# Nanobody designs against pyridoxamine 5'-phosphate oxidase

Target, pyridoxamine 5'-phosphate oxidase from Actinomycetes: MTTAARQIRDLSREEALDRLGSISLGRIVFTRNALPEIRPVNHLLDGHTVIIRSHLGAAIVSAAAERGVVVAYEADNLDPVTHLGWSVIVTGTAYLIREPAAIAHYQQRLRPWIARDMDYVIAIGADLVTGIELTAIR

Starting nanobody (both chains are numbered sequentially): QVQLQESGGGLVQPGGSLRLSCAASGTSISRHLMGWYRQAPGKERELVASILYDGDPIYAESVEGRFTISRDNVKNTLYLQMNSLKPEDTAMYYCRDFIRKSWGQGTQVTVSS

In silico complex, binder last:
Amino acid sequence: MTTAARQIRDLSREEALDRLGSISLGRIVFTRNALPEIRPVNHLLDGHTVIIRSHLGAAIVSAAAERGVVVAYEADNLDPVTHLGWSVIVTGTAYLIREPAAIAHYQQRLRPWIARDMDYVIAIGADLVTGIELTAIR
Amino acid sequence: QVQLQESGGGLVQPGGSLRLSCAASGTSISRHLMGWYRQAPGKERELVASILYDGDPIYAESVEGRFTISRDNVKNTLYLQMNSLKPEDTAMYYCRDFIRKSWGQGTQVTVSS
Repeated sequence: MTTAARQIRDLSREEALDRLGSISLGRIVFTRNALPEIRPVNHLLDGHTVIIRSHLGAAIVSAAAERGVVVAYEADNLDPVTHLGWSVIVTGTAYLIREPAAIAHYQQRLRPWIARDMDYVIAIGADLVTGIELTAIR
Repeated sequence: QVQLQESGGGLVQPGGSLRLSCAASGTSISRHLMGWYRQAPGKERELVASILYDGDPIYAESVEGRFTISRDNVKNTLYLQMNSLKPEDTAMYYCRDFIRKSWGQGTQVTVSS
């Protein structure tokens, strides 16, 4: 090894959410047709709730919108050269935002990755939050 | 969970002003989408104003230019400044946290001669 070994530190819930809120790009992980799918999306935090926009909203949150569906959301900032940085995973219930005023605010704040005719706003509760930080030893 | 308590309502003459407050407890609302609704007797609740922490406020057409929504993150409080009040503004006013689906108990505003 040309540098000191790395060490892993577990992030607290608040530290992990702070990291997640510091960037706007992550990946949602959900089930579609009994298969895992992973899609990059932009997000913001409303308090501790992850808010995303996706044209795949109906596929992510199926016809049972009232009860929601469990998904995972991952975001990271890892340097590919040093291998230092952090990774955060939120696991929780996803549901569609239906109130027009809320949709308008989230759409105004979240810039679409690709402009689409139909677009959904999805909330993901932060039921379980985990994160790691990779730092240099010594 | 978020608990919301409105205050600042009262009886005022047309053209008067009132400032409503919504004190939040249980968690910080600094990054929350928040709003004010009102309900006149026999009517449905209607949105008056809403705000996300760094976005532009949204106002109902009937109050634009007269009402201003704001927040104080240190006091964990949402405000509604109401100027040039009209009898049509008479209603129970409610604070709402949209994601937590929380409502306050309301504060009455009455605009009457």

Every structure and binding effect described here is a computational prediction, not a measurement.

## Design 1: R31→Y and R100→Y

Computed against the starting nanobody, R31→Y with R100→Y is strongly negative for binding. Originally, R31 in CDR1 forms a backbone hydrogen bond with target G47, while R100 in CDR3 grazes target D46, H48 and T49. The variant has no reliable placement, so neither replacement can be singled out.

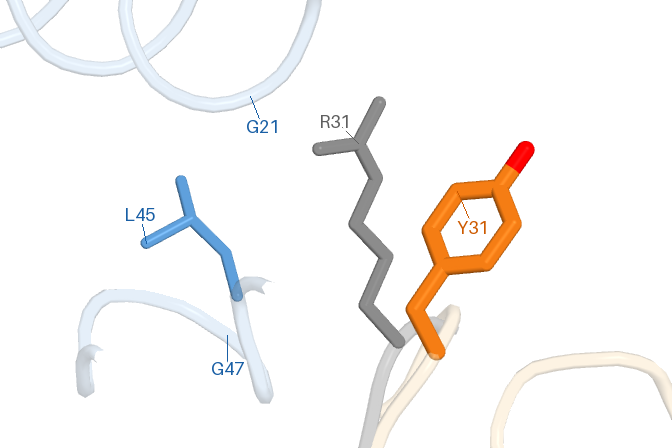
R31→Y overlaid on the earlier pose near target L45 and G47, with the old side chain gray, the new one orange and target residues blue. Dashes in these pictures mark polar contacts in a single prediction; the description keeps to bonds found in a majority of the models.

## Design 2: H32→K and L33→W

The H32→K, L33→W variant is predicted to bind much less strongly than the starting nanobody. In CDR1, H32 is peripheral, but L33 rests against A102, H105 and Y106 on a target helix and hydrogen-bonds through backbone to target D46. Tryptophan may be too bulky there, though no dependable pose emerges to show it.

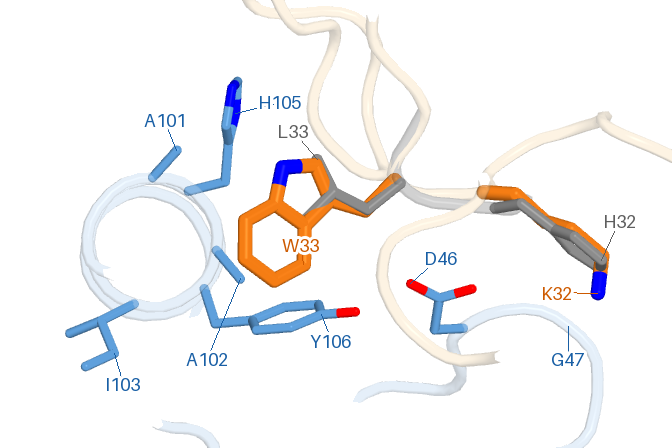
L33→W and H32→K overlaid on the earlier pose near target D46, A102, H105 and Y106.

## Design 3: R31→Y, I58→L and K101→R

With R31→Y, I58→L and K101→R, the nanobody is expected to come out far ahead, and this becomes the working design. Y31 leans on target H48 in place of the bond to G47. L58 in CDR2 keeps isoleucine's contact with target H105, and R101 in CDR3 merely brushes target E66.

Binder L52 and Y53 gain contacts with target D46, while binder I99 leaves D46 and T49, and D54 packs less against target R109. Since Y31 is tolerated here, design 1 may have suffered from R100→Y or from retaining I58.

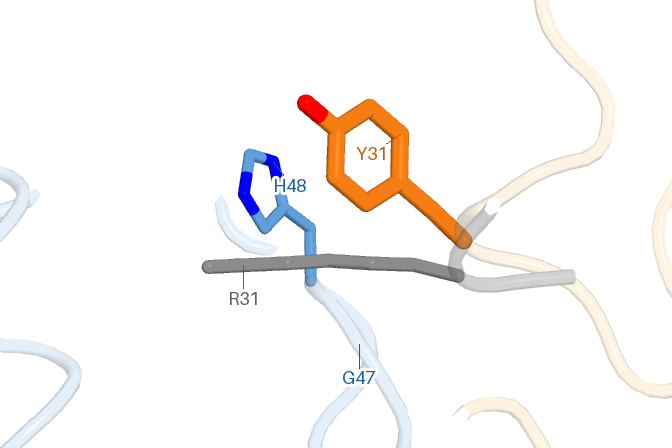
R31→Y near target G47 and H48, with the old binder overlaid on the new pose.

## Design 4: L52→R, F98→G and R101→P

Together, L52→R, F98→G and R101→P severely compromise predicted affinity relative to the working design. L52 in CDR2 had nestled among target D46, H105, Y106 and R109, and F98 in CDR3 had covered target E99, A101 and A102. The complex is now uncertain. Placing arginine beside R109 and removing the phenyl ring are both plausible costs, and proline may also constrain CDR3.

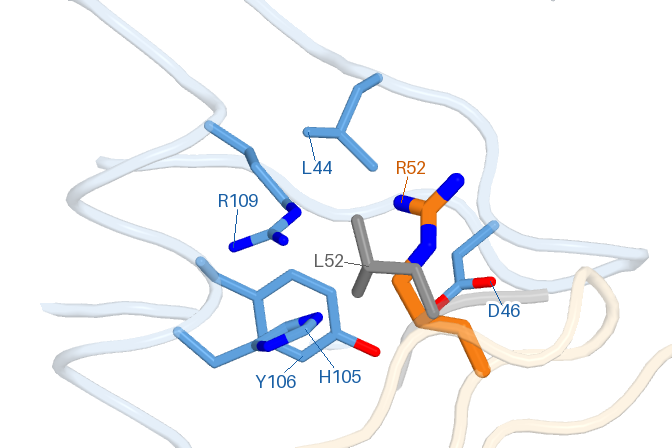
L52→R near target D46, H105, Y106 and R109.

## Design 5: Y31→R and R101→K

In the Y31→R, R101→K variant, the predicted interaction is strengthened, making it the working design. R31 keeps the packing against target H48 and adds hydrogen bonds to it, including one between backbones, which may explain the gain. K101 has no lasting target contact.

Both replacements restore starting residues, isolating I58→L as the source of the improvement over the start. Both isomers touch target H105, so that contact alone does not explain leucine's advantage.

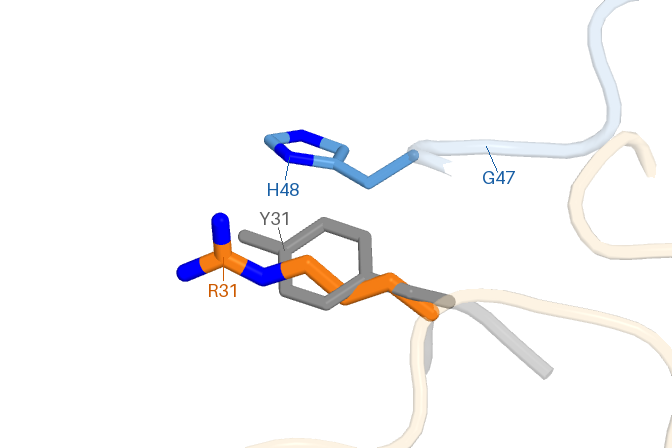
Y31→R beside target G47 and H48.

## Design 6: I29→L and L58→G

For the binder carrying I29→L and L58→G, predicted association is heavily disfavored relative to the working design. CDR1 position 29 has no steady target contact with either residue. G58 hardly reaches target H105, and binder F98 loses target A101. Lost nonpolar cover on the helix is the likelier cause, although I29→L could affect loop shape.

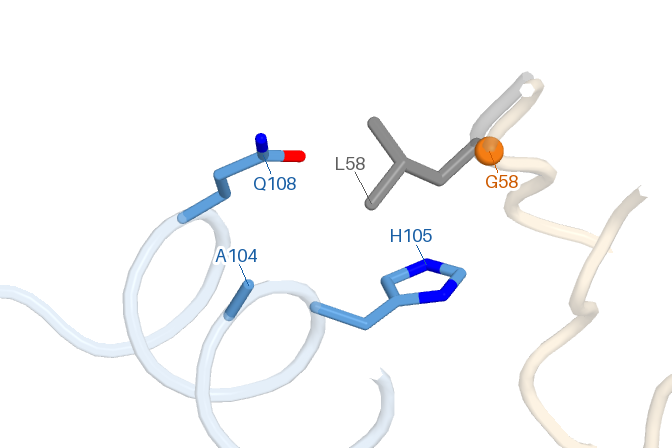
L58→G near target A104, H105 and Q108.

## Design 7: I51→F, Y53→L and P57→R

Computed against the working design, I51→F, Y53→L and P57→R are sharply negative for binding. In CDR2, I51 and P57 only skim target H105, whereas Y53 lies against target D46 and G47, with a backbone hydrogen bond to D46. No trustworthy pose remains, perhaps because the ring is lost or the loop reshapes.

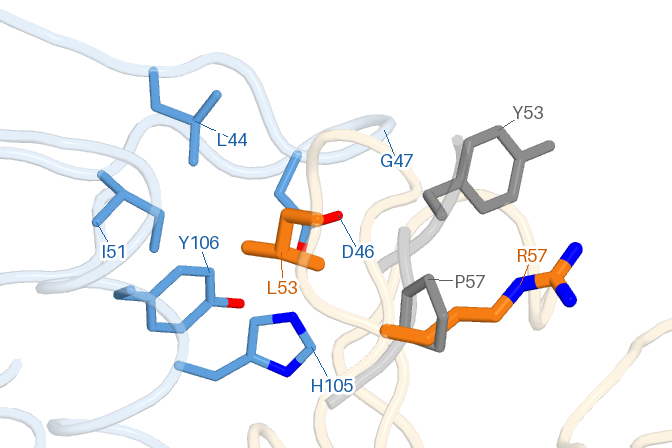
Y53→L and P57→R overlaid on the earlier pose near target D46, G47 and H105.

## Design 8: L33→V, S50→T and F98→M

The L33→V, S50→T, F98→M variant is predicted to bind far more weakly than the working design. All the original residues meet the target helix, with S50 in CDR2 hydrogen-bonding to H105. The replacements are conservative, yet the binder cannot be placed with confidence, suggesting that this surface demands a close steric fit.

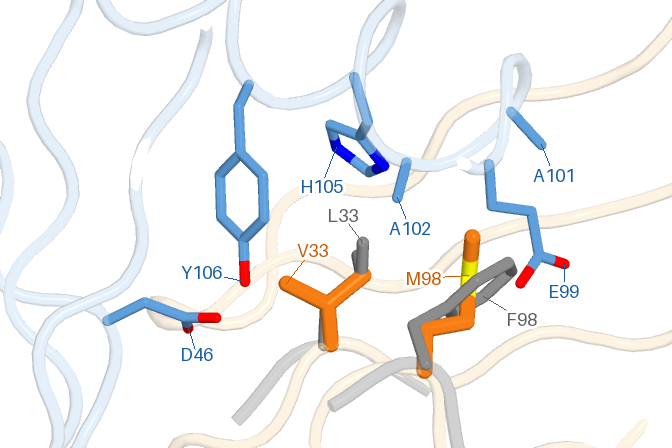
L33→V and F98→M overlaid on the earlier pose near target E99, A102, H105 and Y106.

## Design 9: L33→P and L52→F

A nanobody with L33→P and L52→F is expected to fall far behind the working design. The pose shifts, and P33, which lacks a backbone NH, loses the bond to target D46 and the helix contacts, only grazing target I97. F52 meets target A102, H105 and Y106 but gives up D46 and R109.

Binder Y53 finds target T49, I51 and A123. That apparently fails to offset the losses, which include binder R31 leaving target H48 and framework L47 leaving target A101.

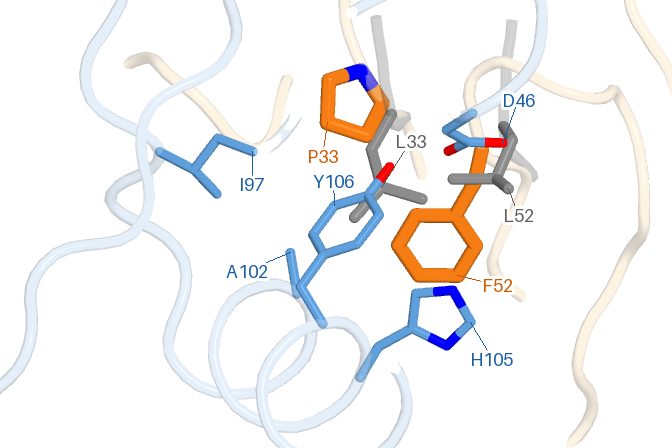
L52→F and L33→P near target D46, I97, H105 and Y106, with the old binder overlaid on the new pose.

## Design 10: H32→Y, L52→K and D54→E

Combining H32→Y, L52→K and D54→E greatly reduces predicted affinity relative to the working design. H32 had little contact, while D54 in CDR2 formed a salt bridge with target R109. Glutamate retains that charge but lengthens its reach, and lysine puts positive charge near R109. Either could hurt, but the pose is too uncertain to tell.

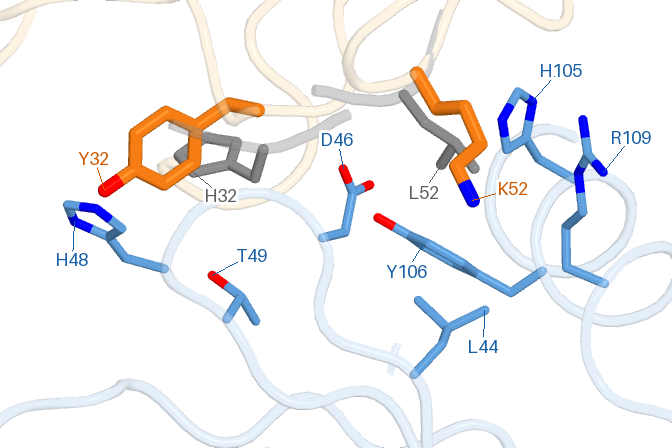
L52→K and H32→Y near target D46, T49, Y106 and R109.

## Design 11: R31→I, S50→D and R96→S

With R31→I, S50→D and R96→S, the modelled interaction is much weaker than the working design's. The original residues supply hydrogen bonds to target H48 and H105 and, from R96 in CDR3, a salt bridge to target E99. No credible arrangement survives, possibly because so many polar pairings change together.

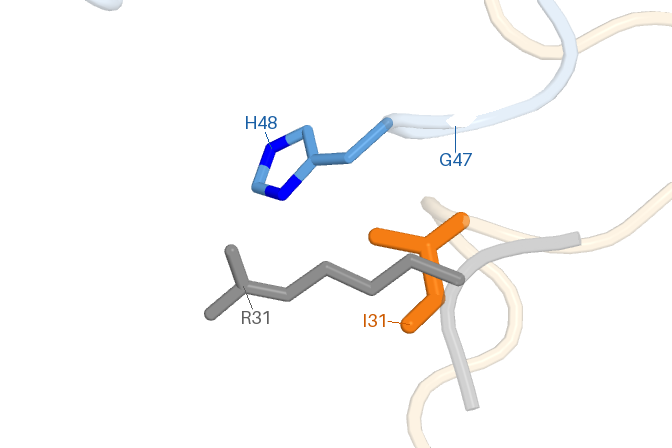
R31→I beside target G47 and H48.

## Design 12: S50→Y and P57→H

For the S50→Y, P57→H binder, predicted association is far less favorable than for the working design. Both original residues border target H105, and serine hydrogen-bonds to it. Larger rings may crowd the helix, although the variant yields no reliable pose to confirm this.

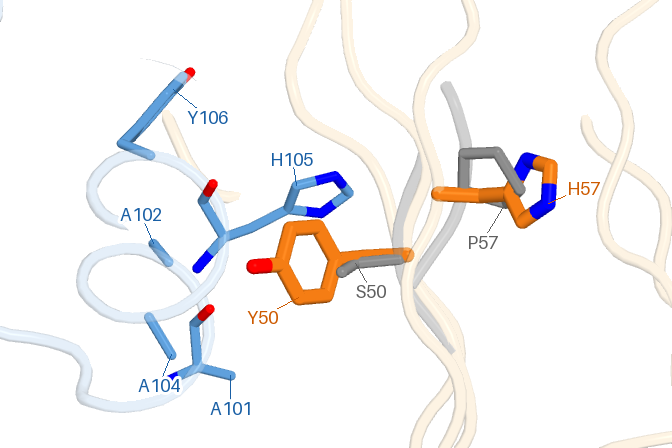
S50→Y and P57→H overlaid on the earlier pose near target A102, H105 and Y106.

## Design 13: P57→K and L58→F

Computed against the working design, P57→K with L58→F is strongly negative for binding. The binder's placement, previously with L58 against target H105, becomes uncertain. Losing proline may loosen CDR2, and phenylalanine may not fit leucine's space.

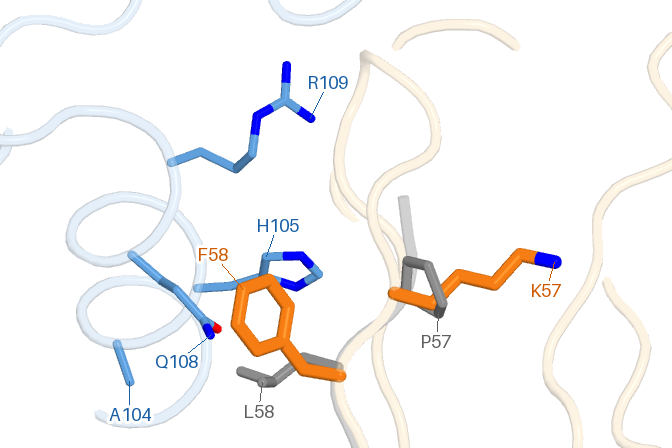
L58→F and P57→K overlaid on the earlier pose near target H105, Q108 and R109.

## Design 14: L52→I, L58→E and R96→E

The L52→I, L58→E, R96→E variant is predicted to bind much less strongly than the working design, and has no convincing pose. E96 would face target E99 with like charge, E58 would replace nonpolar cover on target H105, and I52 branches differently beside the helix. Their separate effects are unknown.

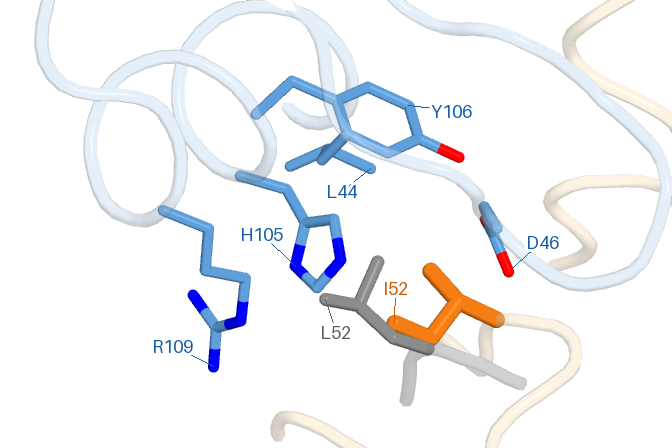
L52→I near target D46, H105, Y106 and R109.

## Design 15: S50→G and L58→F

With S50→G and L58→F, the binder is expected to trail the working design by a wide margin. G50 loses the hydrogen bond to target H105, and F58 moves from H105 to A101 as the pose shifts. Binder R31 trades target H48 for a salt bridge with D127, L33 loses its bond to target D46 while reaching I97, and framework Y37 packs against target E99. These new contacts apparently cannot replace the hold around H105.

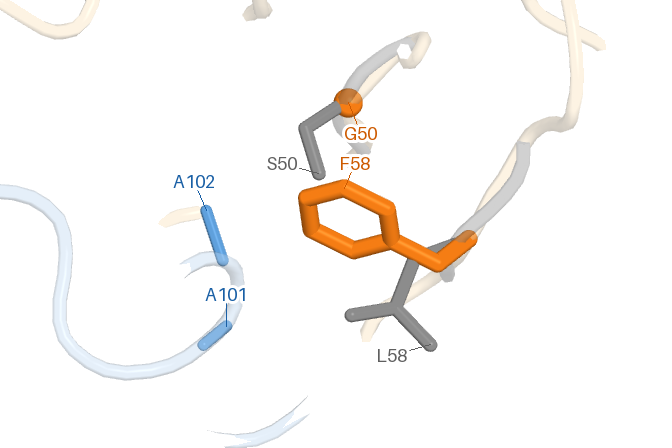
L58→F and S50→G near target A101 and A102, with the old binder overlaid on the new pose.

## What the target wants from a binder

Design 5 is the best overall. It differs from the start only by I58→L, yet has much better predicted binding and a confidently modelled interface.

Final sequence: QVQLQESGGGLVQPGGSLRLSCAASGTSISRHLMGWYRQAPGKERELVASILYDGDPLYAESVEGRFTISRDNVKNTLYLQMNSLKPEDTAMYYCRDFIRKSWGQGTQVTVSS

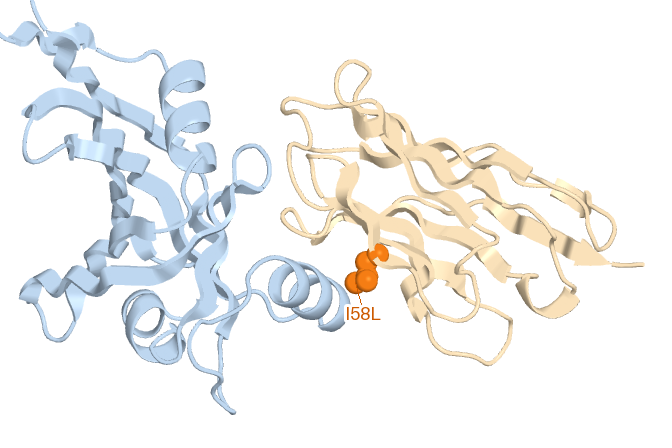
The whole final complex, with the target pale blue, the binder pale orange and the side chain that differs from the start as orange spheres.

The predictions favor closely fitted nonpolar side chains along the target helix. Binder L33, L52 and L58 surround H105, with L33 and L52 also meeting Y106, while F98 and L47 cover A101. A small hydrogen-bonding residue, S50, completes the fit at H105.

Around that core, they favor complementary polar groups. Binder D54 and D56 pair with target R109, and D56 also hydrogen-bonds to H105. Binder R96 and Y37 engage target E99, R31 holds target H48, and L33 and Y53 make backbone hydrogen bonds to target D46.

The predictions argue against bulkier or much smaller residues facing the helix, proline at binder 33, positive charge at 52, and loss of the arginine at 96. These cautions come from combined replacements, so leucine over isoleucine at 58 is the only preference established in isolation.